The target was the acyl-coenzyme A thioesterase THEM4 from Bryobacterales, possibly represented here by a single domain. Its sequence was: MSASVGVELAGKQLHARPHSRCFVCGQDNPAGLKIAFRRMEGDGVAAAWTPETPWEGFRGIVHGGLVSTVLDEAMSKAVAASGNEALTAELRVRFRLPVRSKETFAIRGWIVRRNKRLIETEAVLTDLRGIEHSHAWGRFLSLLKAK

The starting design was a helical minibinder of 75 residues: DYIKKFFDLVEADEENRKLFEEFHKIQHKYLLKKYGLIFNEKQLIAMMIAFGREKPFYEAFAKFVEEQRKARKKQ

Predicted complex (target, then binder):
């Protein structure tokens, strides 16, 4: 019998908690995408996503606004996982390659830096060949401890 | 680059493709037991990319292929 070949997802992995009615990750939203984000070591989150046909803008291509929504949520989850309550103040998205429905993508979001109430983030959406399809940059403002 | 190496190996021949199906079942069982996570093959690959685990994922599969081919060649 071969030895165990189990591969750890991360050195320390925790579930990211979905909000029950969140459009992206909530289980109680009947119109929701139900993407399950997981915490990564180092204040990041990750998920796998296979978009379905109702989310298309062009035939077979997911609406860019929806891709932006998913990337914003990934960054928001990373901020929340770090213990910060914050809202999106700015979102910038670059679309390099189309996101096709029924294809499986990797999503990652993480904090780049913090300065007082300002939290800067990034997120990426990558295909199974490791090619980046979309990249997002976010600026979040913390709701706690105004200064 | 480890994802390219992984796909080069999986797609090298039909035996390696079947070995990946077996490898996926092992990874699925491991991840289910440890994290309560259930993945099809594409979701497994996506999560390894998303978690930055491409290198250990490729290395584990490559070792599995080597061991299985060696064992089957003796029989």
């Amino acid at each position: 019998m071969s030895a165990s070949v189990g591969v750890e997802l991360a050195g320390k992995q925790l579930h990211a908690r979905p909000h029950s009615r969140c459009f992206v990750c909530g289980q109680d939203n009947p119109a929701g995408l139900k993407i399950a984000f997981r915490r990564m070591e180092g204040d990041g989150v990750a998920a796998a996503w296979t978009p379905e046909t109702p989310w298309e803008g062009f035939r077979g291509i997911v609406h860019g606004g929806l891709v932006s929504t998913v990337l914003d949520e990934a960054m928001s989850k990373a901020v929340a996982a770090s213990g910060n309550e914050a809202l999106t103040a700015e979102l910038r998205v670059r679309f390099r390659l189309p996101v096709r429905s029924k294809e499986t993508f990797a999503i990652r979001g993480w904090i780049v830096r913090r300065n007082k109430r300002l939290i800067e983030t990034e997120a990426v959406l990558t295909d199974l060949r490791g090619i980046e399809h979309s990249h997002a940059w976010g600026r979040f403002l913390s709701l706690l401890k105004a200064k | 680059d480890y994802i390219k190496k992984f796909f080069d190996l999986v797609e090298a021949d039909e035996e390696n493709r079947k070995l990946f199906e077996e490898f996926h079942k092992i990874q699925h069982k491991y991840l289910l037991k440890k994290y309560g996570l259930i993945f099809n093959e594409k979701q497994l690959i996506a999560m390894m990319i998303a978690f930055g685990r491409e290198k250990p994922f490729y290395e584990a599969f490559a070792k599995f292929v080597e061991e299985q081919r060696k064992a089957r060649k003796k029989q």

The site combined a patch of β-strand surface, including target A46, A47, A48, A106 and T126, with the surrounding loops. Among these were an N-terminal stretch from V5 to Q13, a segment bearing R38 and M40, and a loop carrying L128 and R129. The binder's third helix lay across the strands, its first helix met L128 and R129, and its second and fourth helices met the N-terminal stretch. None of the binders was made or assayed, so all structures and effects on binding are computed predictions.

The first round took the starting design as its template, the best design so far, and swapped Y to D at position 35 and K to L at position 42. The pair was expected to hurt binding, and the variant could not be placed reliably on the target. Binder Y35 had hydrogen-bonded to target E8 and rested against L9 and Q13, while binder K42 had lain against target T104 and L128. Aspartate would put a negative charge near E8, a plausible penalty, though the leucine may also have contributed.

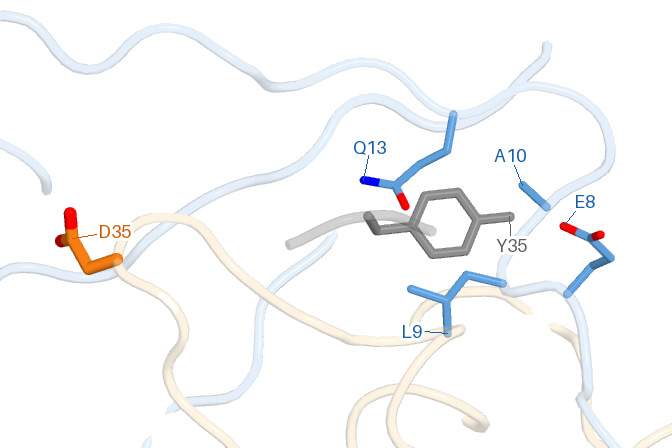
Y to D at position 35 near target E8, L9 and Q13, with the variant laid onto the template's pose; in all close-ups the old side chain is gray, the new one orange and the target's residues blue. Each close-up shows one of several predicted models, with close polar atoms joined by dashes; the text counts only contacts that most of the models share.

Round two swapped I to H at position 49 and A to I at position 60, which was expected to hurt badly. No dependable complex emerged. Binder I49, in the third helix, had nestled against target A106, T126 and L128, a largely nonpolar patch likely to suit isoleucine better than a polar ring. Binder A60 had only grazed target V5 and V7.

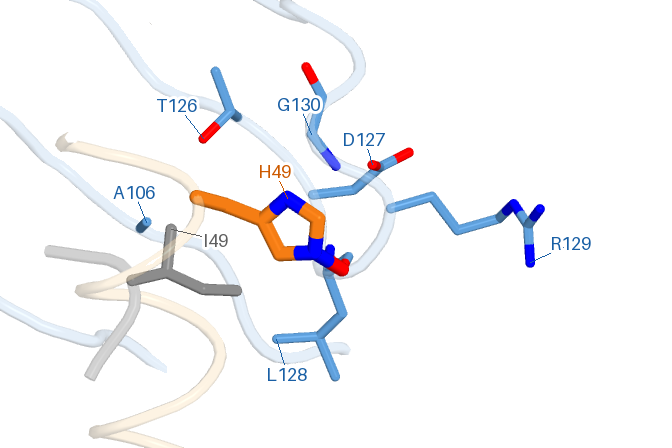
I to H at position 49, beside target A106, T126 and L128.

In round three, M to I at position 48 accompanied I to H at position 49. Again the swaps were expected to hurt severely, and the binding mode was uncertain. Binder M48 had covered target V7 and L9, which a shorter, branched side chain might reach less easily. The histidine shared by this round and the previous one was the likelier culprit, although it was never tried alone.

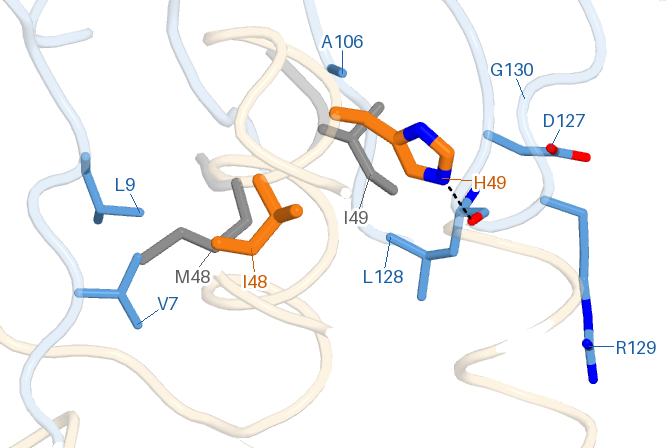
M to I at position 48 and I to H at position 49, with target V7, L9, A106 and L128.

Round four combined L to I at position 37, A to R at position 60 and F to N at position 64. A large loss in predicted binding followed, with no trustworthy pose. Binder L37 had touched target R38, and binder F64 had leaned on target V5. Arginine and asparagine made the fourth helix more polar opposite target V5 and V7, which may have spoiled a hydrophobic contact or the binder's own packing.

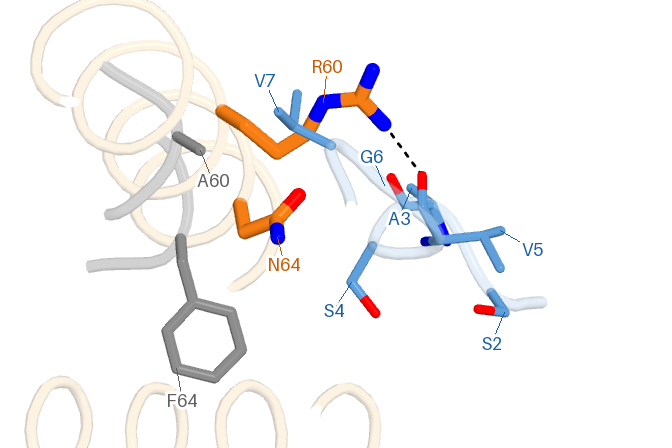
A to R at position 60 and F to N at position 64, near target V5, G6 and V7.

Round five swapped Y to K at position 30 and F to E at position 51. Together they were expected to help, and the variant became the template. Binder F51, at the end of the third helix, had sat among target L9, Q13, R38, M40 and A46. Glutamate kept contact with L9 and M40 while forming a salt bridge with R38 and a hydrogen bond to the backbone of A10, suggesting that this pocket rewarded a carboxylate. Binder K30 gave up the tyrosine's hydrogen bond to target E8 and only skimmed S4, V5 and G6. Elsewhere, binder M47 gained contact with target R38 and A46, while binder F23 and I26 left target V5. The glutamate's polar bonds offered the readiest explanation, but neither swap was isolated.

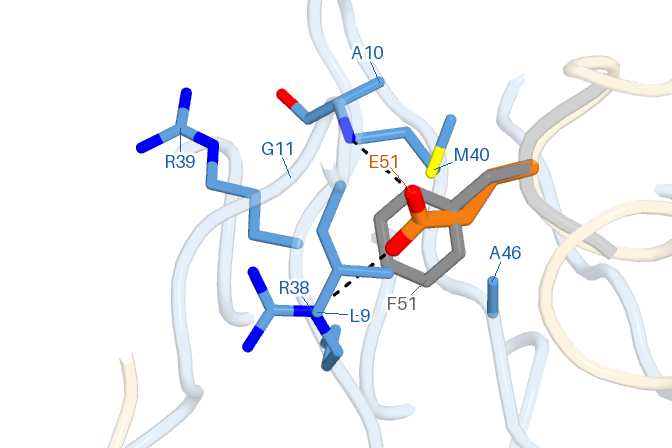
F to E at position 51, among target L9, A10, R38 and M40.

With K30 and E51 in the binder, round six tried A to G at position 46 and F to Y at position 57. These were expected to hurt greatly, and the complex could not be modelled with confidence. Binder A46 had fitted against target A48 and A106. Glycine would remove that methyl group and could loosen the helix, while tyrosine would add a hydroxyl to a ring that had contacted the nonpolar target V7.

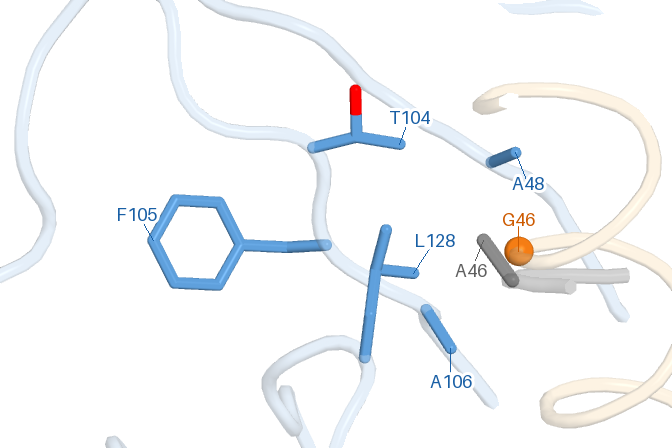
A to G at position 46, opposite target A48 and A106.

The swaps in round seven were I to V at position 3, E to Y at position 11 and F to V at position 39. Predicted binding fell sharply, and no reliable arrangement was found. Tyrosine could not reproduce the salt bridge from binder E11 to target R129, and valine offered less reach than binder F39 had used to meet target L9. Either loss seemed more serious than trimming binder I3, which had only brushed the target.

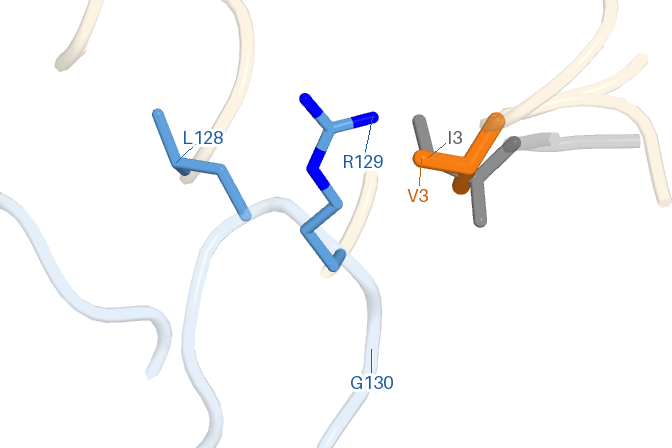
I to V at position 3, near target L128, R129 and G130.

Round eight introduced F to W at position 7, L to A at position 32 and M to I at position 47. The combination was expected to help substantially, and all three swaps passed into the template. Like the phenylalanine, binder W7 lay against target L128 and R129, but it added a hydrogen bond to the backbone of L128, which an indole NH can donate and a phenyl ring cannot. Binder I47 retained the methionine's contacts with target R38 and A47, exchanging those with A46 and A48 for one with L9. Position 32 had no lasting target contact before or after, and binder K63 newly reached target V5. Both tryptophan and isoleucine had plausible claims on the gain.

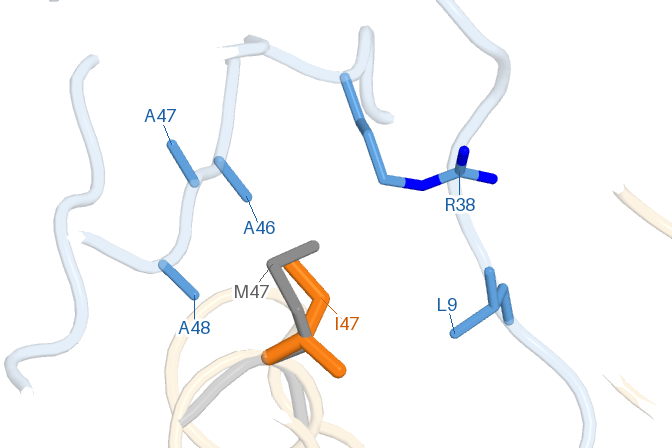
M to I at position 47, with target L9, R38, A46, A47 and A48.

Round nine returned W to F at position 7 and swapped K to E at position 30 and E to V at position 51. This was expected to hurt heavily, and the pose became uncertain. In the template, binder E51 had paired with target R38 and hydrogen-bonded to the backbone of A10 and G11, none of which a valine side chain could do. Phenylalanine forfeited the bond to target L128, though earlier templates had managed without it, and binder E30 may have been repelled by target E8.

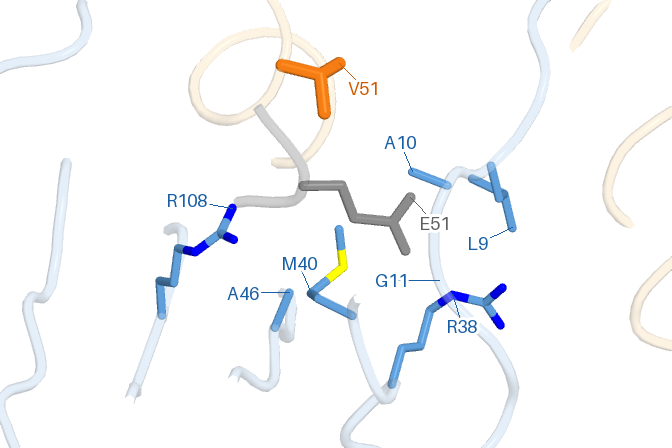
E to V at position 51 near target A10, G11 and R38, with the variant laid onto the template's pose.

In round ten, Y to F at position 35, Q to E at position 43 and M to L at position 48 were jointly expected to hurt. Without its hydroxyl, binder F35 lost the hydrogen bond to target E8; it also left L9 and barely reached Q13. The other swaps added contact, binder E43 settling against target A48 and binder L48 meeting target L9 as well as V7. Taken with round one, this suggested that tyrosine was useful as both a ring and a hydrogen-bond donor.

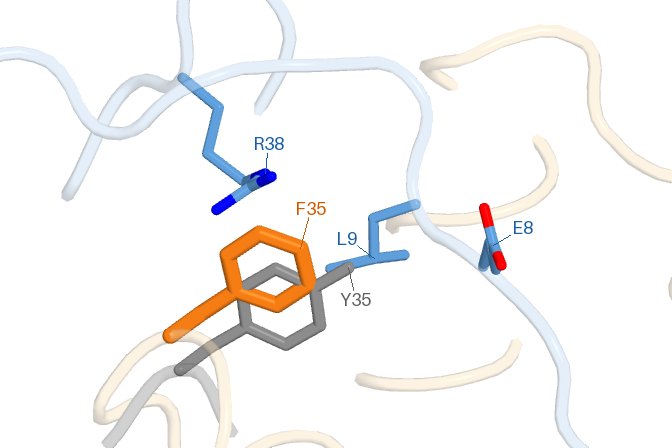
Y to F at position 35, beside target E8, L9 and R38.

Round eleven swapped I to V at position 45, I to T at position 47 and E to K at position 51, and was expected to hurt a great deal. Binder V45 still met target L128, but binder T47 surrendered the isoleucine's packing and only grazed target L9 and A48. Binder K51 lost the salt bridge and backbone hydrogen bonds, probably because a positive side chain could neither pair with target R38 nor accept bonds from backbone amides. Binder W7 also stopped packing against target L128.

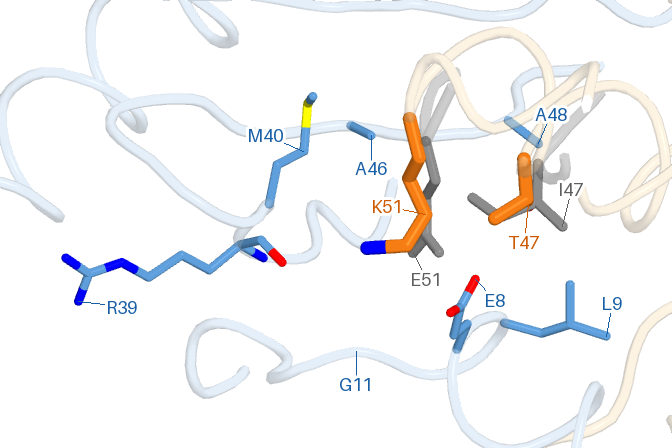
E to K at position 51 and I to T at position 47, with target L9, G11, M40 and A48.

Round twelve made the swaps K to R at position 34 and I to L at position 45. Although conservative, they were expected to hurt. Binder R34 preserved the salt bridge with target E8, and binder L45 stayed against target L128, so these contacts did not explain the result. The one loss was the packing of binder W7 against L128, perhaps because the reshaped side chain at position 45 disturbed their shared fit around that leucine.

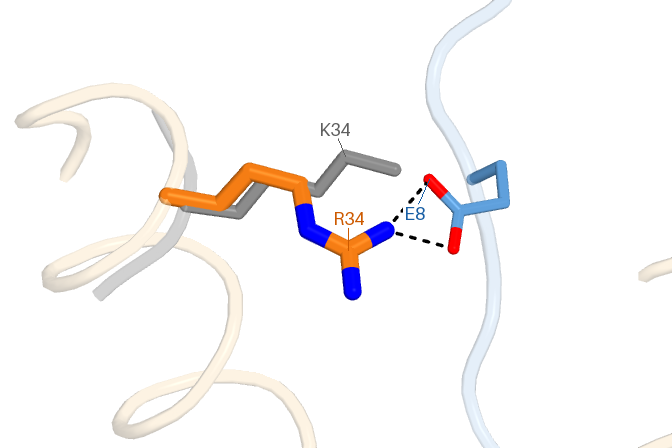
K to R at position 34, facing target E8.

Round thirteen paired L to F at position 37 with L to Q at position 44, and this too was expected to hurt. Binder F37 made firmer contact with target R38 than the leucine had, but binder Q44 lost a light touch on target V7. Binder Q27 and M48 also ceased packing against V7, and binder W7 against target L128. Leucine at position 44 may therefore have supported its neighbours, although the larger ring at position 37 could equally have shifted the binder.

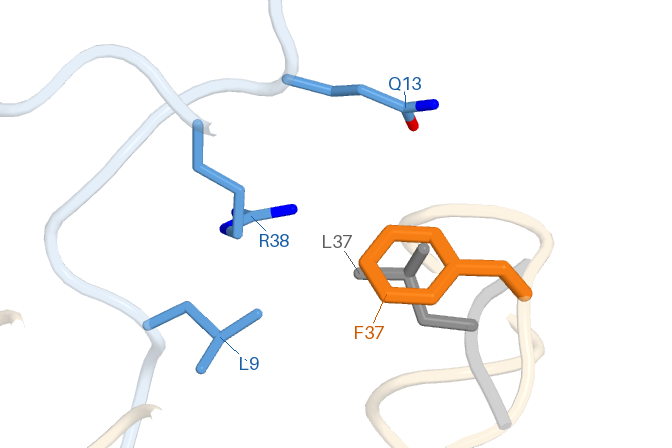
L to F at position 37, near target L9, Q13 and R38.

For round fourteen, the swaps were I to Q at position 3 and W to D at position 7. They were expected to hurt markedly, leaving no credible placement. Binder I3 had been peripheral, whereas binder W7 had covered target L128 and R129. Aspartate might in principle pair with that arginine, but it lacked both the broad aromatic surface and the donor for the backbone of L128.

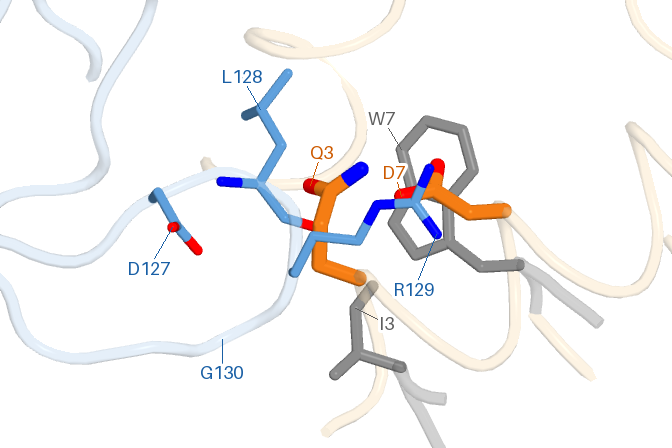
W to D at position 7 and I to Q at position 3 near target L128 and R129, with the variant laid onto the template's pose.

Round fifteen brought together I to L at position 3, K to R at position 42 and G to D at position 52. The predicted penalty was large, and the binder's position was unresolved. Only binder K42 had made substantial contact, with target T104 and L128, where a broader guanidinium group might fit poorly. Binder G52 had just brushed target R108, but it lay in the loop after E51 and may have allowed a bend that aspartate resisted. The contacts could not distinguish these possibilities.

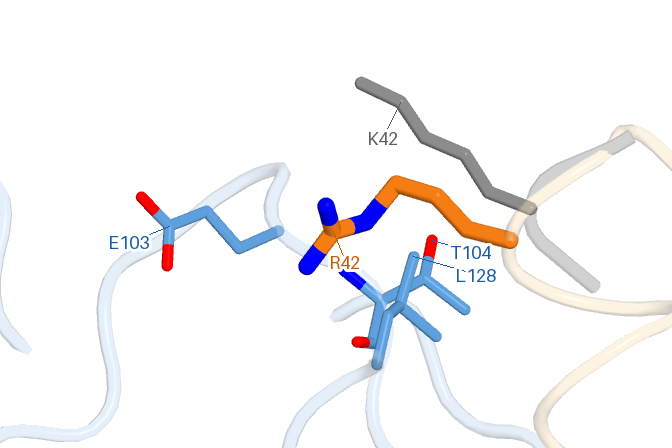
K to R at position 42 near target E103, T104 and L128, with the variant laid onto the template's pose.

Round sixteen swapped K to R at position 30 and K to H at position 63. These were expected to make little difference, and the template was retained. Where the lysine had scarcely reached target G6, binder R30 rested against it, hydrogen-bonded to the backbone of V7 and formed a salt bridge with E8. Binder H63 kept the contact with target V5, but binder Q27 lost its hydrogen bond to that residue's backbone. The new bonds brought no net predicted gain, perhaps because that loss offset them.

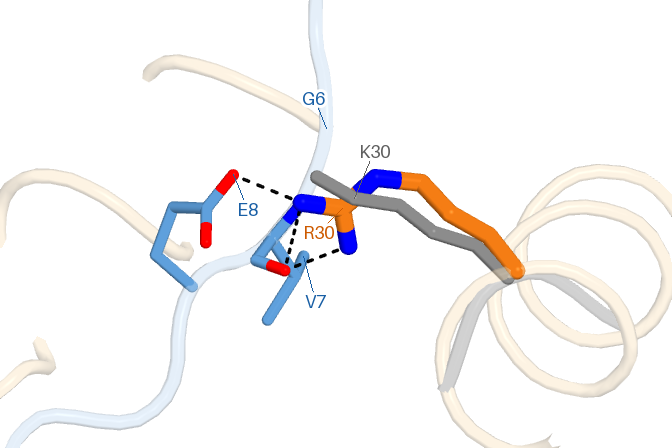
K to R at position 30, alongside target G6, V7 and E8.

The best design overall was the round-eight template, which had a confidently modelled interface and was predicted to bind far better than the start. It carried F to W at position 7, Y to K at position 30, L to A at position 32, M to I at position 47 and F to E at position 51: DYIKKFWDLVEADEENRKLFEEFHKIQHKKLAKKYGLIFNEKQLIAIMIAEGREKPFYEAFAKFVEEQRKARKKQ

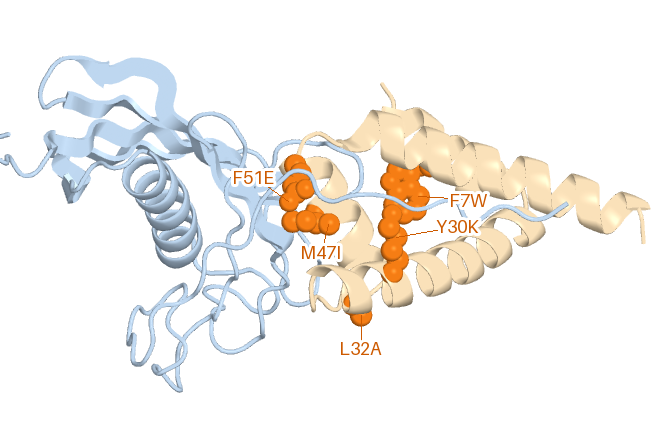
The whole final complex, with the target pale blue, the binder pale orange and the side chains that differ from the start as orange spheres.

Because swaps always came in groups, the preferences at single positions remained inferences. The predictions favored a largely nonpolar third helix, with the small binder residues A46 and A50 against the target's strands, I45 and I49 against target L128, and I47 and M48 against target L9 and V7, respectively. Around this core they favored matched polar partners: binder E51 for target R38 and the backbone of A10 and G11, binder K34 and Y35 for target E8, and binder E11 for target R129. Binder W7 offered both an aromatic surface and a backbone hydrogen bond at target L128, while binder Q27 bonded to the backbone of target V5 and V7.

The predictions disfavored designs with polar side chains at binder positions 47 or 49, glycine at 46, valine or lysine at 51, aspartate at 7, or a replacement for the tyrosine at 35. Even conservative swaps at positions 42 and 45, beside target L128, appeared only in designs expected to bind less well, and extra bonds from position 30 came with no predicted advantage.